# Editing a minibinder against a Gilliamella CDI immunity protein

The target was a CDI immunity protein domain-containing protein from Gilliamella, possibly a single domain of it: MSNKIEWLSKVEKYIIENGGVDLYYLLETMYNEEKMNFLQFIYDASRGIGCDVHEGLGYALDQDYDSPDDFKNVDFYVGEMDSSELTPQHFVELMQVISDSYIDAHPKDKASIEHYMSKLRERYS

The starting design was a 63-residue minibinder: MDEDDEELLFELYDEFIERNGGDPDAFDLKEFTKFVQKYFKENGYSELALYRFIGLIYEEFSQ

The site combined a helical patch of the target, including I16, V21, D22, Y24, Y25 and E28, with the strand residue V78 and loops at E55–G56 and G79–D82. The binder's second helix lay against target E80–D82, and its third spanned the helical patch and both loops. All structures and binding changes here were computed, and none was checked by experiment.

Every edit was made in the binder and judged against the parent sequence, the best design up to that step.

## Step 1: position 30

K to T at position 30 had a clear predicted consequence for complex formation: a loss. The lysine had packed against target E80 and formed a salt bridge with D82. Threonine is short and uncharged, so losing that pairing was the likely cause, although the variant could not be placed reliably on the target.

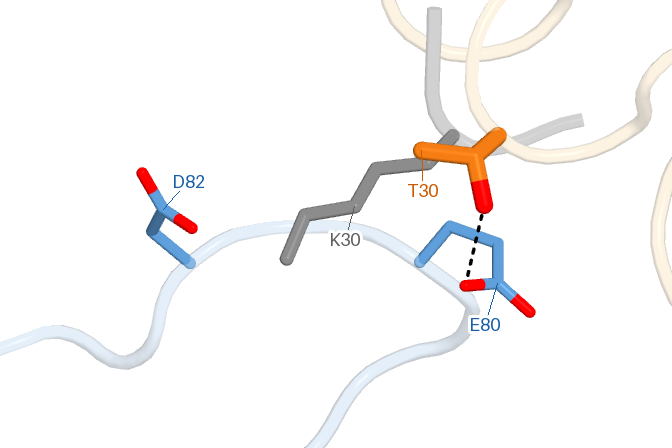
K to T at position 30 near target E80 and D82, with the old side chain gray, the new one orange and target residues blue. Only one of the repeated predictions is pictured each time, with dashes for its possible hydrogen bonds; a bond that most other predictions lack is treated as absent in the text.

## Step 2: positions 41 and 51

The variant with K to E at position 41 and Y to R at position 51 showed better predicted binding. Position 41 made no lasting contact either way. At 51, arginine kept the tyrosine's packing against target V21, Y25, V78 and M81, replaced its hydrogen bond to D22 with a salt bridge, and added a backbone hydrogen bond with Y25. A long, positively tipped side chain suits a greasy patch beside an acid, though the edits were not tested separately. Both were carried forward.

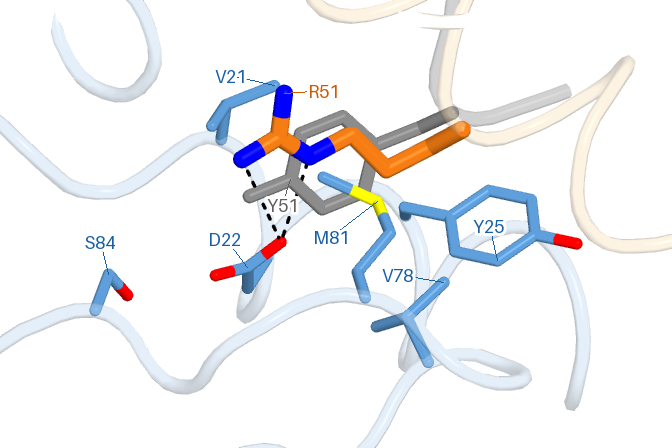
Y to R at position 51 among target V21, D22, Y25, V78 and M81.

## Step 3: positions 30 and 51

Incorporating K to S at position 30 and R to H at position 51 was predicted to reduce affinity sharply. No dependable pose emerged. Serine and the mostly neutral histidine probably could not replace the salt bridges to target D82 and D22.

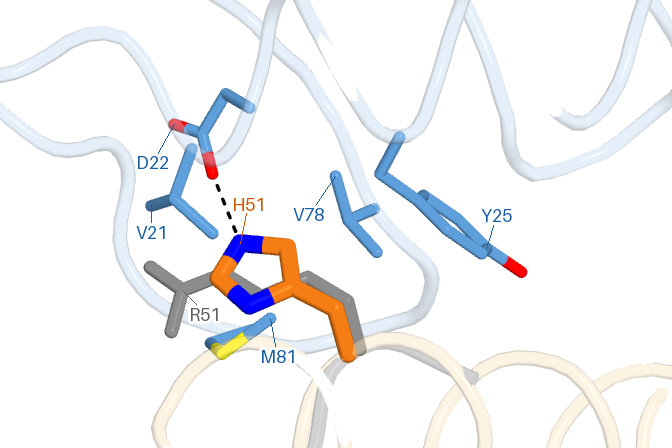
R to H at position 51, with target V21, D22, Y25, V78 and M81.

## Step 4: positions 33 and 48

Adding T to Y at position 33 and L to F at position 48 was expected to make binding much weaker. The threonine had rested on target E80 and M81, and the leucine on I16, Y24 and Y25. Either aromatic ring may have been too bulky, but the modelled complex was too uncertain to tell.

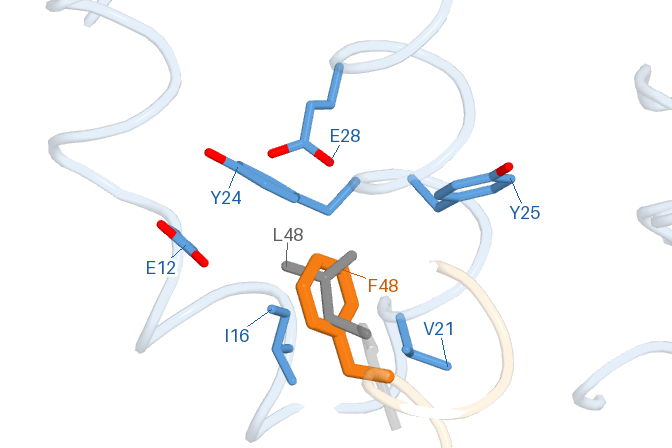
L to F at position 48 beside target I16, V21, Y24 and Y25.

## Step 5: position 55

For G to M at position 55, the computed effect on complex formation was a gain. Glycine had only grazed target Y25, whereas methionine packed against Y25, G56 and V78, apparently filling vacant space with a flexible nonpolar chain. The gain came even though binder R51 lost its backbone hydrogen bond and binder R52 now sat near the like-charged target K4. The methionine joined the parent sequence.

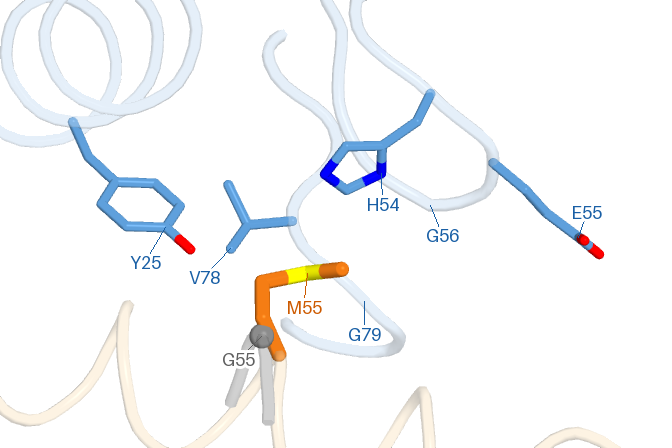
G to M at position 55, with target Y25, G56 and V78.

## Step 6: positions 33 and 51

The variant with T to N at position 33 and R to M at position 51 showed far poorer predicted binding. It had no trustworthy pose. Methionine could mimic arginine's aliphatic stem but not its pairing with target D22, and asparagine may have packed less well on E80 and M81.

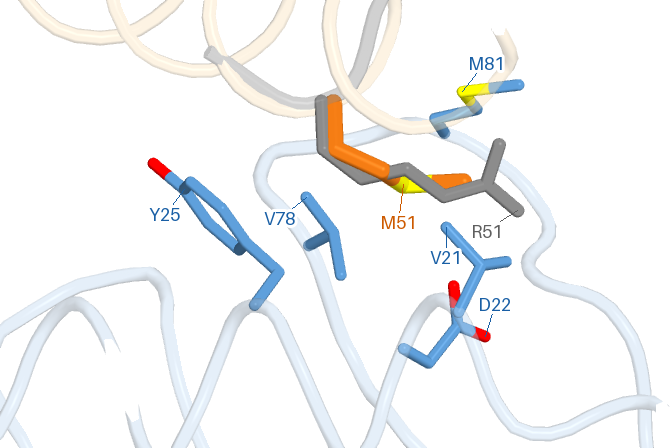
R to M at position 51 near target V21, D22, Y25, V78 and M81.

## Step 7: positions 48 and 55

Incorporating L to I at position 48 and M to R at position 55 cut the modelled affinity severely. The docking became uncertain. Isoleucine branches closer to the backbone and may have fitted poorly where leucine met target I16, V21, Y24 and Y25. Arginine also brought charge to the largely nonpolar spot by Y25 and V78, so either edit could have been responsible.

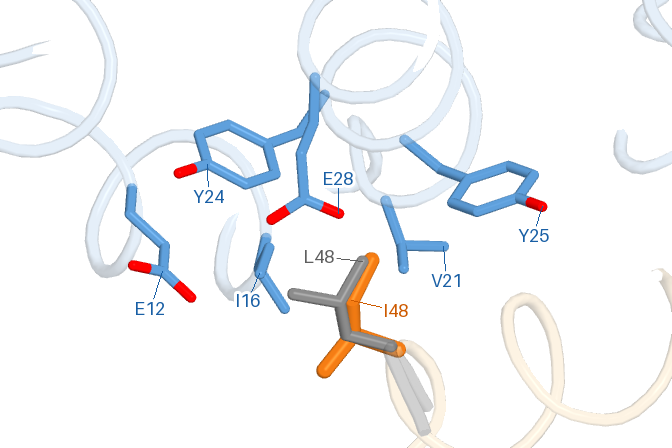
L to I at position 48, with target I16, V21, Y24 and Y25.

## Step 8: positions 48 and 52

With L to S at position 48 and R to Y at position 52, binding was expected to be much weaker. No convincing complex was found. Serine offered little to the hydrophobic patch around target I16, and tyrosine could not reproduce the arginine's salt bridge with target E28.

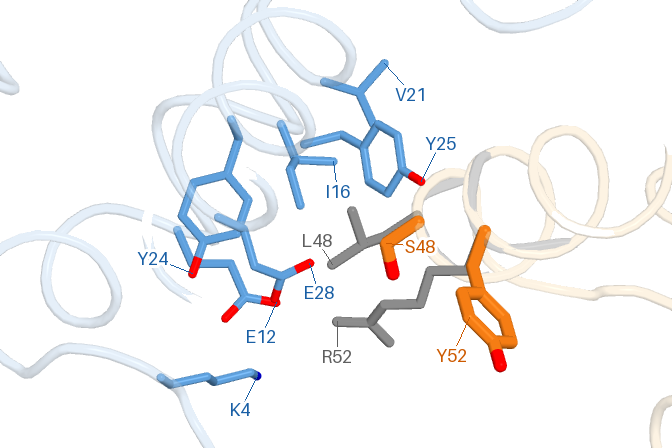
L to S at position 48 and R to Y at position 52, laid onto the parent's pose near target I16, Y24, Y25 and E28.

## Step 9: positions 33 and 48

T to R at position 33 with L to Y at position 48 gave a large predicted loss in complex formation. The binder's placement was again unresolved. Both side chains grew, which may have crowded target E80 and M81 on one side, or I16, Y24 and Y25 on the other.

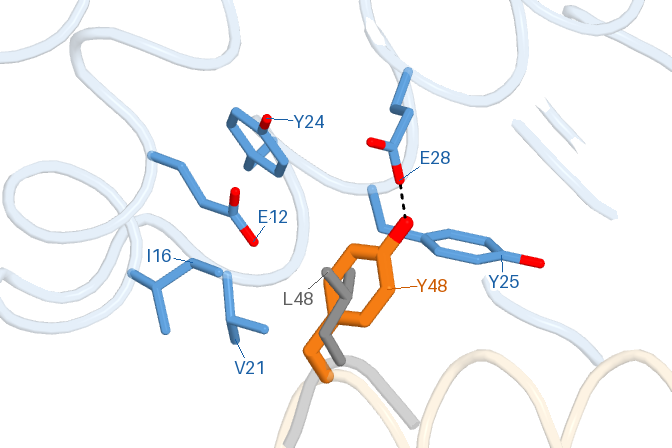
L to Y at position 48 beside target I16, V21, Y24 and Y25.

## Step 10: positions 2 and 52

The variant with D to S at position 2 and R to K at position 52 showed essentially unchanged predicted binding. Position 2, in a loop, had no regular target partner. Lysine preserved the packing on target Y25 and the salt bridge with E28, suggesting that either basic residue could serve. The close approach to target K4 disappeared without evident benefit, and neither edit was kept.

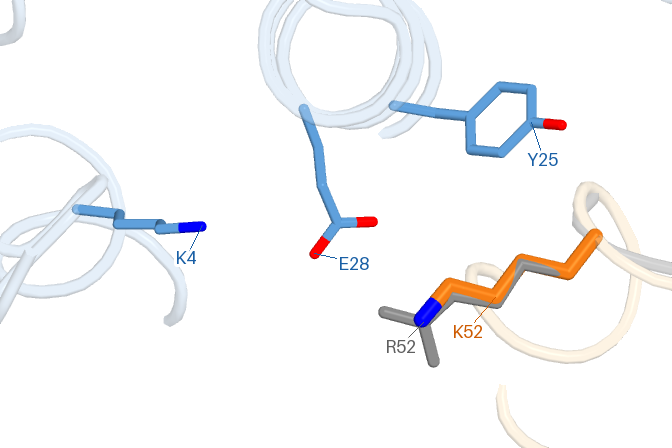
R to K at position 52, with target K4, Y25 and E28.

## Step 11: positions 30 and 51

Incorporating K to I at position 30 and R to I at position 51 was predicted to lower affinity greatly. In the parent, K30 hydrogen-bonded to the backbone of target E80 and paired with D82, while R51 paired with D22. Isoleucine's side chain can do none of this, which probably explained the lack of a reliable pose.

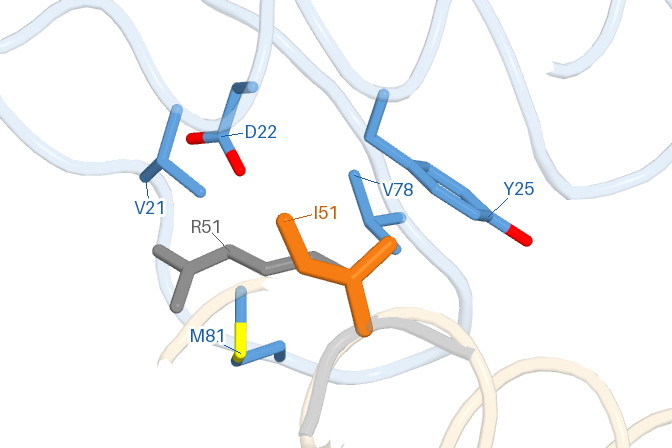
R to I at position 51, laid onto the parent's pose among target V21, D22, Y25, V78 and M81.

## Step 12: positions 51 and 55

Adding R to E at position 51 and M to L at position 55 made computed binding far weaker. The binder adopted a different pose, in which neither position held on to the target. Repulsion between glutamate and target D22 was a plausible cause, so the step said little about leucine at 55.

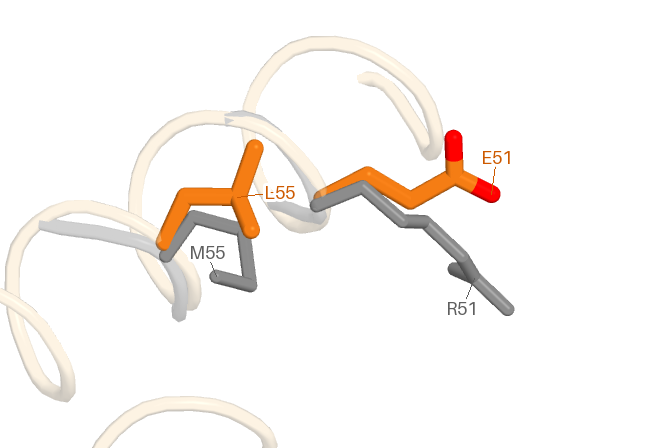
R to E at position 51 and M to L at position 55, with the old binder laid onto the new pose and no target residue near enough to draw.

## Step 13: positions 49 and 57

For A to D at position 49 with I to V at position 57, the predicted effect on complex formation was a gain. Neither position touched the target consistently, before or after. Binder R52 no longer approached target K4, but the same relief had brought no evident benefit in step 10, so the contacts did not explain the result. Both edits were carried forward.

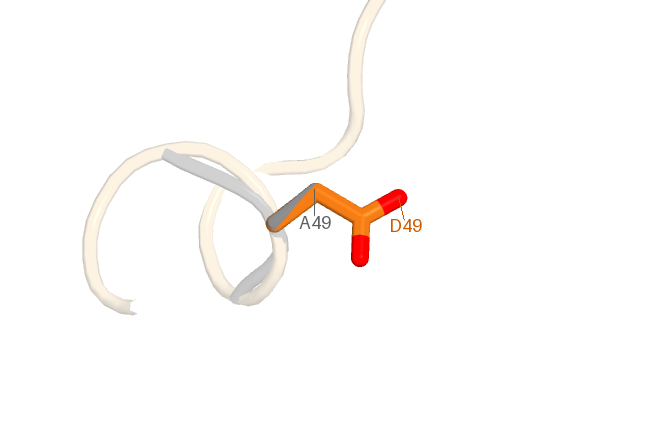
A to D at position 49, with no target residue near enough to draw.

## Step 14: position 52

The variant with R to P at position 52 showed much poorer modelled binding. Proline still packed on target Y25 but lost the salt bridge with E28, and it may also have distorted the third helix. New packing by binder Q37 and L50 on target M81 did not compensate.

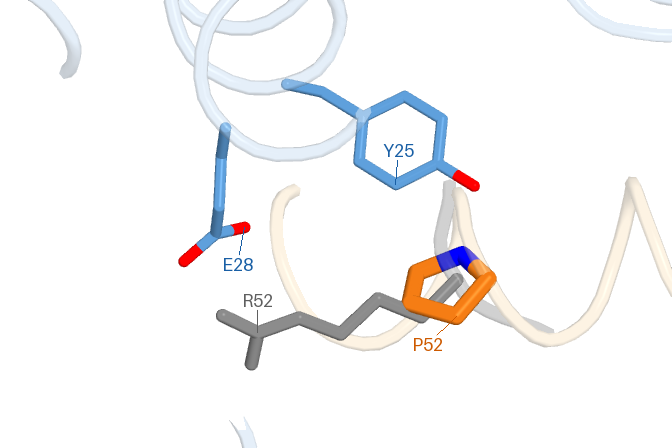
R to P at position 52 beside target Y25 and E28.

## Step 15: positions 51 and 54

Incorporating R to K at position 51 and I to K at position 54 was expected to reduce affinity steeply. The pose could not be established. Lysine at 51 kept the positive charge, so suspicion fell on putting a charge where isoleucine had packed against target V78 and M81, although neither edit was tested alone.

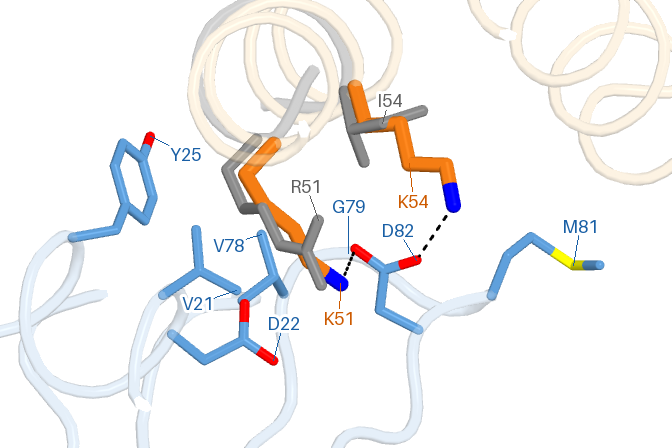
R to K at position 51 and I to K at position 54, with target D22, Y25, V78 and M81.

## Step 16: positions 37 and 47

Adding Q to L at position 37 and E to K at position 47 made predicted binding much weaker. Position 37 still only brushed target M81, and position 47 still packed on V21. The charge reversal may have mattered, but these contacts did not account for the loss.

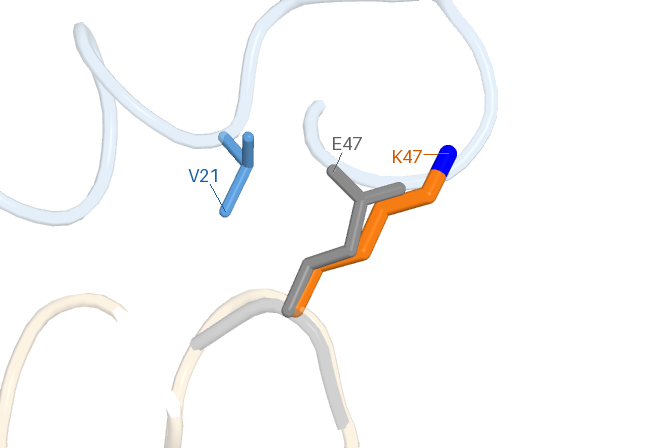
E to K at position 47 beside target V21.

## What this target wants from a binder

The best design came from step 13 and carried E41, D49, R51, M55 and V57. It had a confidently modelled interface and far better predicted binding than the start: MDEDDEELLFELYDEFIERNGGDPDAFDLKEFTKFVQKYFEENGYSELDLRRFIMLVYEEFSQ

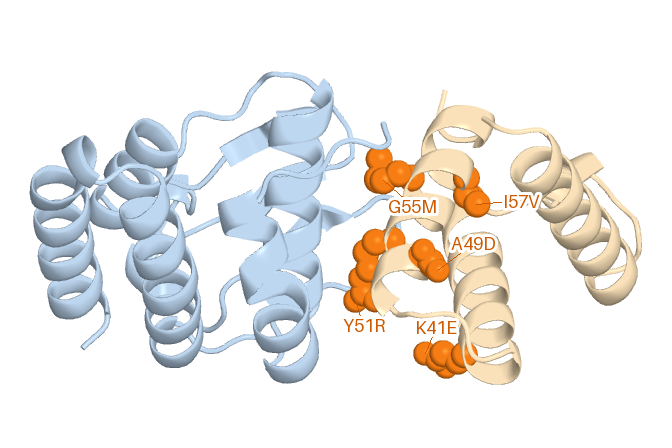
The final complex, with the target pale blue, the binder pale orange and side chains that differ from the start as orange spheres.

The predictions favored long basic side chains facing the target's acids: lysine at binder position 30 for D82, arginine at 51 for D22, and arginine or lysine at 52 for E28. Position 51 also needed to pack against a hydrophobic surface, as the original tyrosine had.

Between these charges, the models favored close nonpolar packing, with leucine at 48 against target I16, V21, Y24 and Y25, isoleucine at 54 against V78 and M81, and methionine rather than glycine at 55. Binder L29, T33 and Y58 covered the loop around target E80, though 29 and 58 were never varied.

The clearest things to avoid were threonine at 30 and proline at 52. The predictions also argued against an acid at 51, positive charge at 47, 54 or 55, larger residues at 33 and any tested replacement of L48, but those lessons came from paired edits and were less certain.